The target is a DUF4314 domain-containing protein from a Rhodocyclaceae bacterium. Its site combines an acidic loop and helix with an exposed strand and a neighboring hydrophobic patch.

Target sequence: MTDRAVDTRGHAVAVGDRIRILDITPDPDMDEDELEMVRFMIGSECEVDRIDEGGLVWVSMWWSCGDGTATSCAGLSSGQFERV

Starting nanobody: QVQLAESGGGLVQAGGSLRLSCAASGRTFSLKAMGWFRQAPGKERDFVAGIILSSGSTYYADSVKGRFTITRDNYKNTLYLQMDSLKPEDTAVYYCKGKRSSSSGTYETEVWGQGTLVTVSS

Modelled complex:
Amino acid sequence: MTDRAVDTRGHAVAVGDRIRILDITPDPDMDEDELEMVRFMIGSECEVDRIDEGGLVWVSMWWSCGDGTATSCAGLSSGQFERV
Amino acid sequence: QVQLAESGGGLVQAGGSLRLSCAASGRTFSLKAMGWFRQAPGKERDFVAGIILSSGSTYYADSVKGRFTITRDNYKNTLYLQMDSLKPEDTAVYYCKGKRSSSSGTYETEVWGQGTLVTVSS
Repeated sequence: MTDRAVDTRGHAVAVGDRIRILDITPDPDMDEDELEMVRFMIGSECEVDRIDEGGLVWVSMWWSCGDGTATSCAGLSSGQFERV
Repeated sequence: QVQLAESGGGLVQAGGSLRLSCAASGRTFSLKAMGWFRQAPGKERDFVAGIILSSGSTYYADSVKGRFTITRDNYKNTLYLQMDSLKPEDTAVYYCKGKRSSSSGTYETEVWGQGTLVTVSS
């Protein structure tokens, strides 16, 4: 089984581990609200939600959006986070 | 950003019908899927029905199959849930959900409305 993920320093991580987000890949179809949330997420500590088949480490944050709510989810590669 | 607003909830007798609406506004072209969830008092939020916007494929929880129908109006960016043969166990706050993914597949956003209360009396 090669379902392991590693952080920017090569330390192993698993679902439920705490990490600090170092970067999130910009995407041309992100709107202004999504970009603002990405800027808030960079530097934050989160728990790993899942590790996908491509080895990306997924984290999420909840936020208010108009009268409702939204959850921003980011898939991070090894260089984009560090285990804390 | 996408915003969702539910309407159409209310009080209805068992065996009756209601149609819920979910108006999507803002940057709606980025949505890939929409659906309905419900939350009864003291329970978790449960899936009711969903639709994949590109294909029109629909999905239903077993408890509502044959009674509920999800549809959308492409021109108004509005999602509907037609609820027929309502039962007291359908009583819940109903939430509309939308989902988008970035083109790279490394960023996703899930959006929820405020919810609309449906009460089915016996």

Numbering is sequential along each chain. Every effect on binding described here comes from a calculation on a modelled structure, not from an experiment. Mutated residues always belong to the nanobody, and the partners they contact to the target.

Initially, CDR3 and the framework just after it pair backbone to backbone with the target's strand from Thr69 to Gly75, while earlier CDR3 residues meet its Asp27, Asp29 and Glu34. Each mutant is compared with the reference, the best design so far.

The first mutant has isoleucine in place of Glu108, which lies against Trp58 and pairs with Cys73, and histidine in place of Val111, which grazes Thr69 and Ala70. Predicted affinity is higher, and this becomes the reference. Ile108 keeps the same contacts, and His111 remains peripheral. A hydrocarbon probably suits the tryptophan better than a carboxylate does, though either mutation could be responsible.

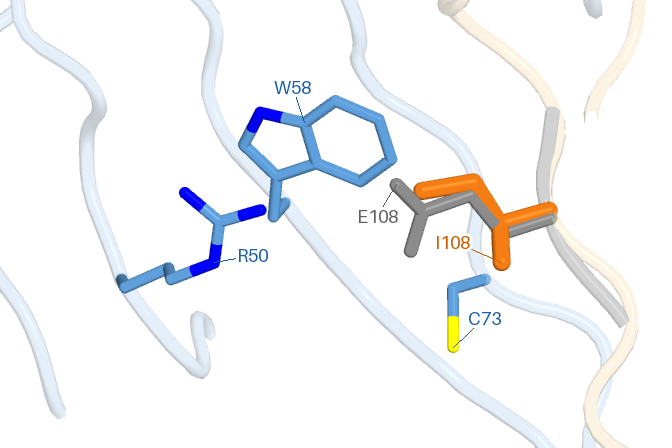
Isoleucine (orange) in place of Glu108 (gray), with the target's Arg50, Trp58 and Cys73 (blue). These views use one predicted model apiece and draw its polar contacts as dashes; the description keeps to bonds found in a majority of the models.

Next come tyrosine in place of CDR1's Arg27, lysine in place of Arg100 and glutamine in place of Ser103. The originals respectively contact Asp29 and Asp31, form a salt bridge with Glu34, and brush Asp27. Computed binding is essentially unchanged, so the reference stays. Tyr27 loses the hydrogen bond to Asp29, but Lys100 bridges Asp31 and Glu34, and Gln103's backbone bonds to Asp27 and Asp29, perhaps compensating.

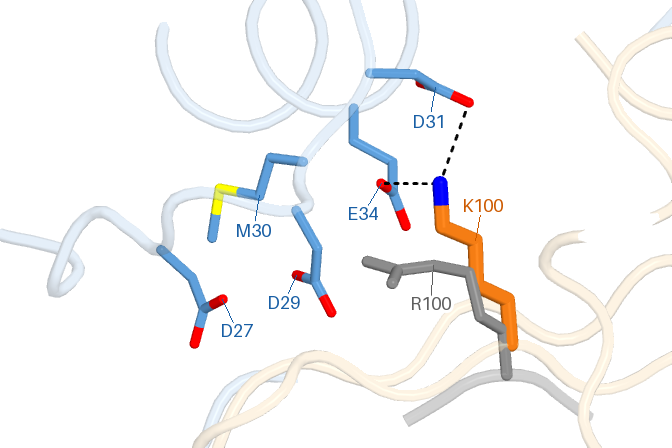
Lysine in place of Arg100, with the target's Asp29, Asp31 and Glu34.

Another mutant puts methionine and histidine in place of the same Arg27 and Arg100, plus serine in place of Thr106, which pairs with Gly75. It scores far below the reference. Ser106 retains the pairing, but Met27 loses the bond to Asp29, and His100 offers Glu34 only a hydrogen bond. Removing both positive charges beside so acidic a surface is the likely cost.

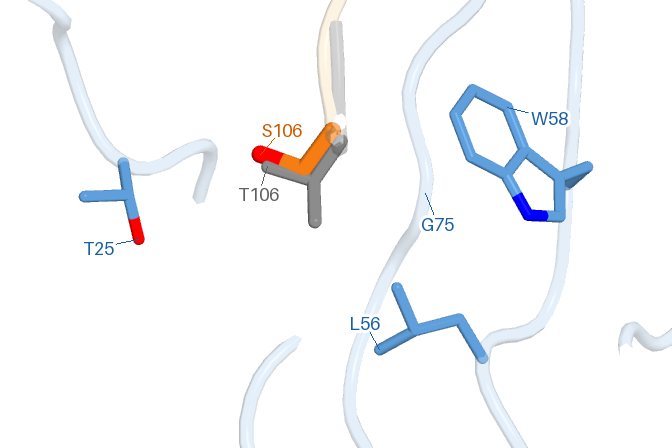
Serine in place of Thr106, with the target's Leu56, Trp58 and Gly75.

Asparagine in place of Arg100, Glu34's partner, is tried with leucine in place of Ser102, which rests on Asp27, and tryptophan in place of Tyr107, which covers Ile24, Met30, Val38 and Ala74 and hydrogen-bonds to Ser72. The calculation disfavors the combination. Leu102 reaches Met30 and Trp107 reaches Met41, but the extra packing may not repay the lost salt bridge.

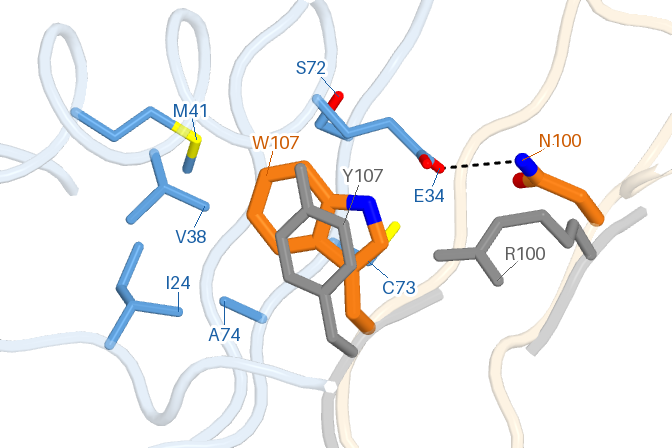
Tryptophan in place of Tyr107 and asparagine in place of Arg100, with the target's Glu34, Val38 and Met41.

With alanine in place of Ser103, barely in reach of Asp27, and phenylalanine in place of Tyr107 on the hydrophobic patch, predicted affinity holds about level and the reference stands. Phe107 gives up the bond to Ser72 but adds Glu34 and Met41, while Ala103's backbone bonds to Asp29. Both hydroxyls appear dispensable here.

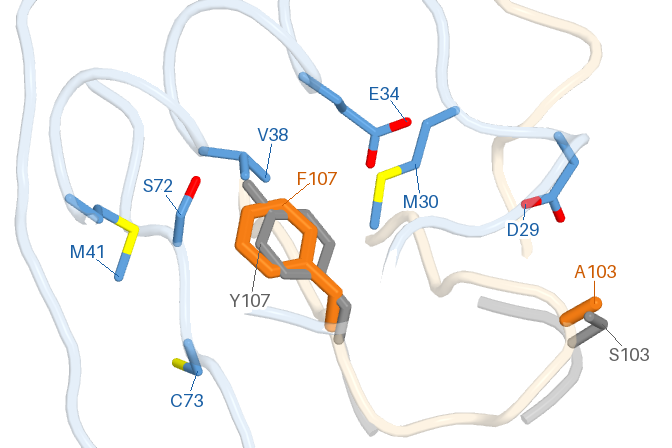
Phenylalanine in place of Tyr107 and alanine in place of Ser103, with the target's Asp29, Met30, Val38 and Ser72.

Phenylalanine in place of Tyr107 returns, now with valine in place of Thr109, which hydrogen-bonds to Glu34. Computed binding goes up, and both mutations are carried forward. Val109 packs against Met37, and the nanobody's Arg100 regains a salt bridge to Asp29. Since the preceding phenylalanine mutant was neutral, valine probably contributes, offering the methionine a nonpolar group of threonine's shape.

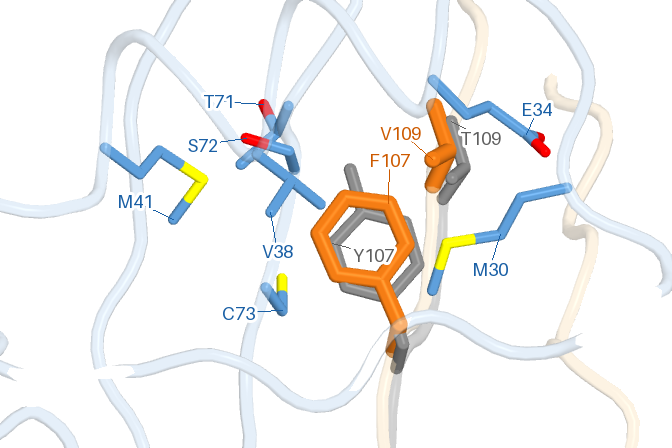
Phenylalanine in place of Tyr107 and valine in place of Thr109, with the target's Met30, Glu34, Val38 and Met41.

Now asparagine in place of Arg100, which bridges Asp29 and Glu34, accompanies aspartate in place of Gly105, which skims Asp27 and Trp58. This is expected to be a much weaker binder. The nanobody shifts, Asn100 hardly reaches Glu34, and the nanobody's Ser102 loses its bond to Asp27. Losing a positive charge while adding a negative one plausibly clashes with the acidic site.

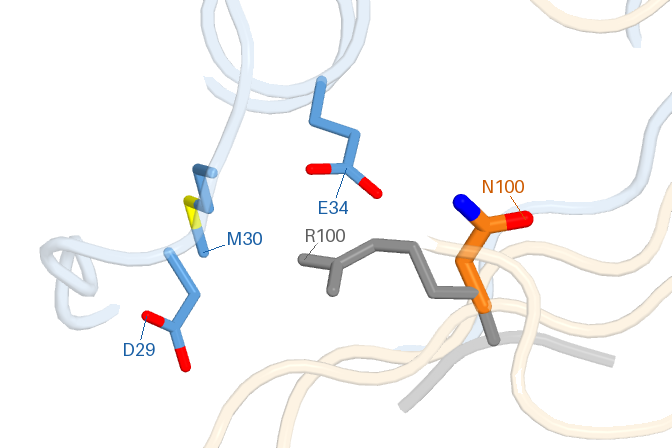
Asparagine in place of Arg100, with the target's Asp29, Met30 and Glu34.

The next mutant has asparagine in place of Ser102, hydrogen-bonded to Asp27, and arginine in place of Glu110, whose backbone pairs with Thr71. It scores below the reference. Both interactions survive, while surrounding ones rearrange: the nanobody's Ser104 loses a backbone bond to Asp27, and its Arg100 trades Asp29 for Asp31. The contacts give no clear explanation.

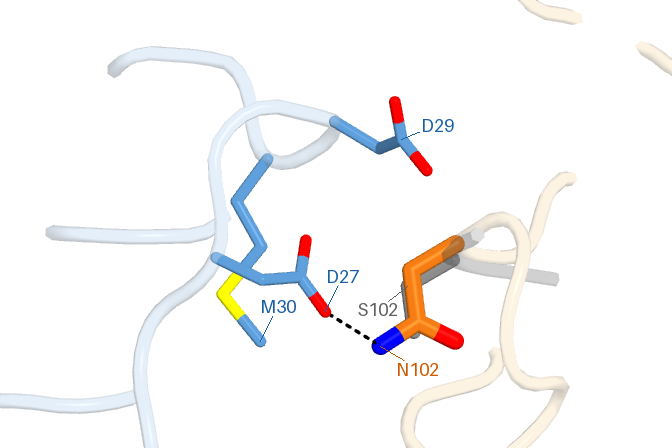
Asparagine in place of Ser102, with the target's Asp27, Asp29 and Met30.

Lysine in place of Arg100, which bridges Asp29 and Glu34, is combined with alanine in place of Ser103, bonded to Asp29, and valine in place of Glu110, paired with Thr71. The calculation favors this mutant, making it the reference. Lys100 bridges Asp31, Ala103's backbone bonds to Asp27 and Asp29, and the nanobody's Arg27 gains a salt bridge to Asp33. Val110 keeps the pairing and may help through its preference for strands and its lack of negative charge, though its effect is not isolated.

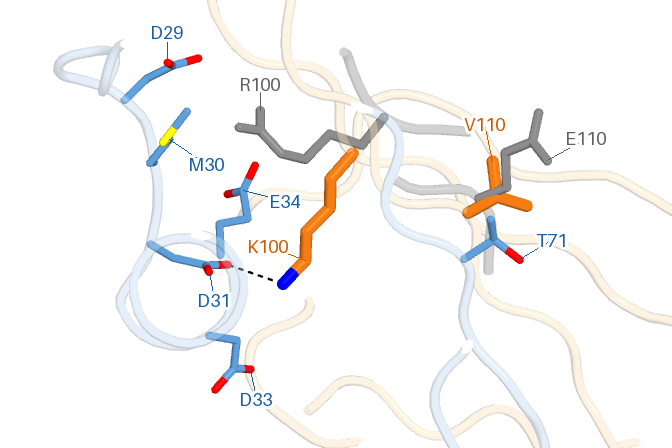
Lysine in place of Arg100 and valine in place of Glu110, with the target's Asp31, Glu34 and Thr71.

Alanine in place of Ser102, which bonds to Asp27 and touches Met30, comes with leucine in place of Val109, seated on Met37 and Ser72. Predicted affinity is much lower. Leu109 keeps those neighbors, but Ala102 cannot make the hydrogen bond, and the nanobody's Lys32 and Ala103 lose their bonds to Asp29. The missing hydroxyl or the added bulk could be loosening the hold on the acidic loop.

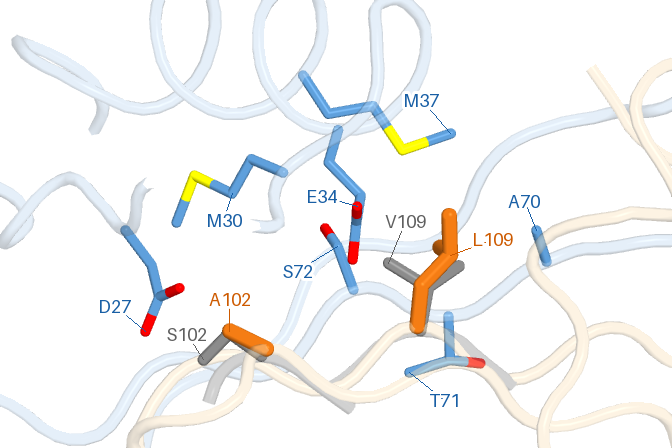
Leucine in place of Val109 and alanine in place of Ser102, with the target's Asp27, Met30 and Met37.

Then come proline in place of CDR1's Ser30, bonded to Asp31; leucine in place of Phe107, spread across the hydrophobic patch; and alanine in place of Val110, paired with Thr71. Computed binding drops sharply, and no reliable binding arrangement emerges. A lost hydroxyl, a lost ring and a poorer strand former could each contribute.

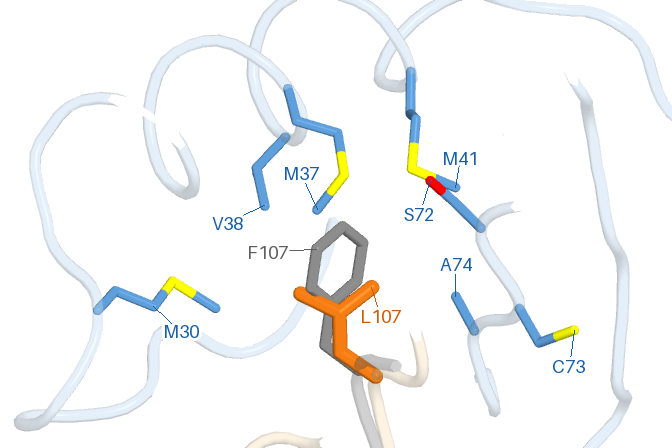
Leucine in place of Phe107, with the target's Met30, Val38, Met41 and Ala74.

Serine in place of Ala103, whose backbone bonds to Asp27 and Asp29, is paired with isoleucine in place of Val109, on Met37 and Ser72. The mutant scores far below the reference. Ser103 holds only Asp27, and Ile109 leaves valine's partners for Glu34. Serine served at 103 earlier, so suspicion falls on the larger side chain at 109.

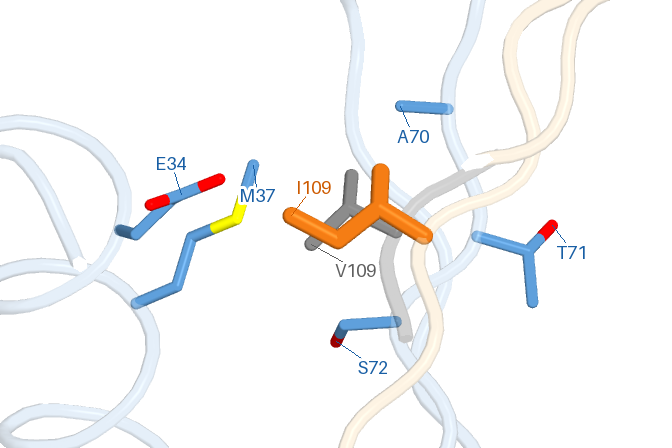
Isoleucine in place of Val109, with the target's Glu34, Met37 and Ser72.

Serine goes in place of both Ile108, which packs against Trp58, and His111, which lies on Ala70. The calculation strongly disfavors this and cannot place the nanobody with confidence. Small polar side chains presumably cover too little surface to support the strand pairing.

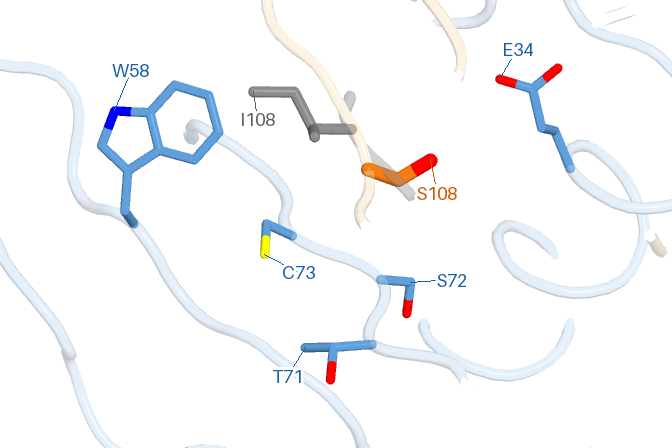
Serine in place of Ile108, laid onto the reference's pose, with the target's Trp58 and Cys73.

With glutamate in place of Gly105, close to Asp27 and Trp58, and alanine in place of Val109, against Met37 and Ser72, predicted affinity is far lower. The model again settles on no dependable complex. An acid near Asp27 may be repelled, and alanine may be too short to pack against Met37.

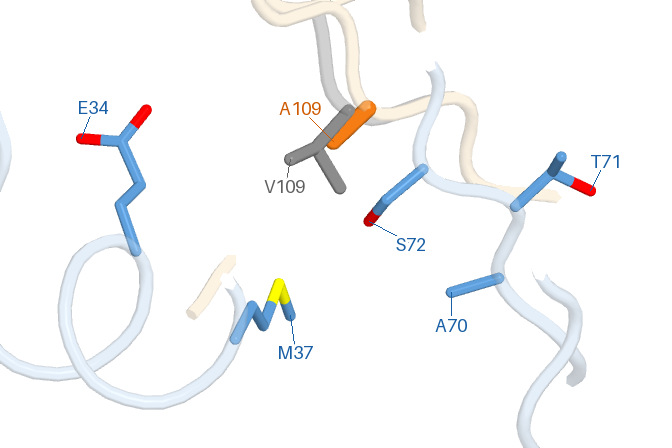
Alanine in place of Val109, with the target's Glu34, Met37 and Ser72.

Leucine in place of Phe107, on the hydrophobic patch, is tried again, with tyrosine in place of His111, on Ala70. Computed binding goes down. Tyr111 adds a hydrogen bond to Glu34 and packing on Cys65, but Leu107 retains only Met30, Val38 and Ala74. Leucine seems to cover the patch less fully than an aromatic ring.

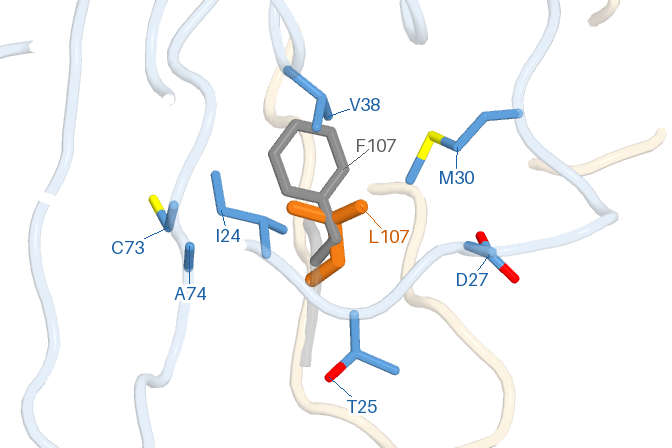
Leucine in place of Phe107, with the target's Met30, Val38 and Ala74.

In CDR1, glycine in place of Arg27 and tyrosine in place of Lys32 replace residues that bridge the target's Glu32 and Asp33, and its Asp29, respectively. The result is expected to be a weaker binder. Neither newcomer makes a lasting contact, and the nanobody's Ser30 lets go of Asp31, suggesting that these charges help hold CDR1 against the acidic surface.

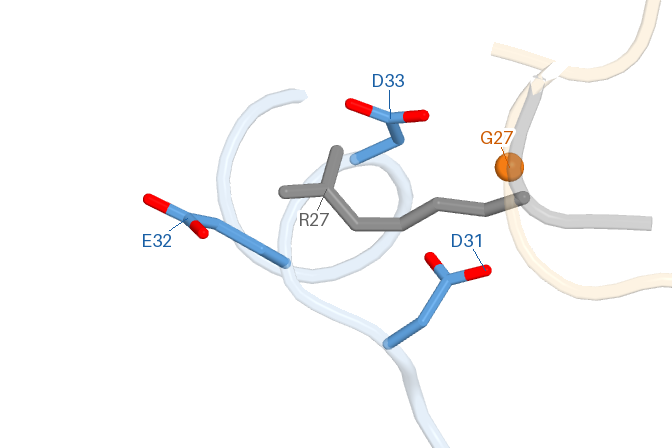
Glycine in place of Arg27, with the target's Asp31, Glu32 and Asp33.

The best design overall is therefore the ninth mutant, carrying Lys100, Ala103, Phe107, Ile108, Val109, Val110 and His111. Its predicted affinity is far higher than the starting nanobody's, and its interface is modelled with confidence.

Final nanobody: QVQLAESGGGLVQAGGSLRLSCAASGRTFSLKAMGWFRQAPGKERDFVAGIILSSGSTYYADSVKGRFTITRDNYKNTLYLQMDSLKPEDTAVYYCKGKKSSASGTFIVVHWGQGTLVTVSS

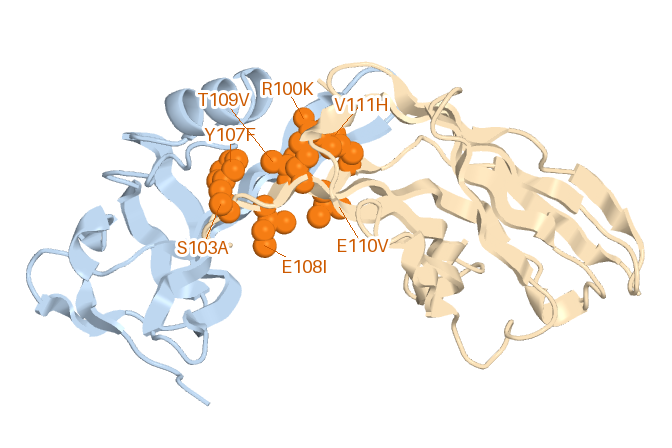
The final complex, with the target pale blue, the nanobody pale orange and the side chains that differ from the start as orange spheres.

For this target, the predictions favor a CDR3 that pairs with the strand from Thr69 to Gly75 and carries well-fitted hydrophobic side chains: phenylalanine at 107 over the target's Met30, Val38 and Met41, isoleucine at 108 against Trp58, valine at 109 against Met37, and valine at 110 opposite Thr71. The target's acidic stretch from Asp27 to Glu34 is best met by lysine or arginine at nanobody position 100, supported by positive charges at 27 and 32 and serine at 102. Although mutations were always tested in combination, the calculations argue against an uncharged residue at 100, an acid in place of Gly105, shrinking 107 or 108, and anything larger or smaller than valine at 109.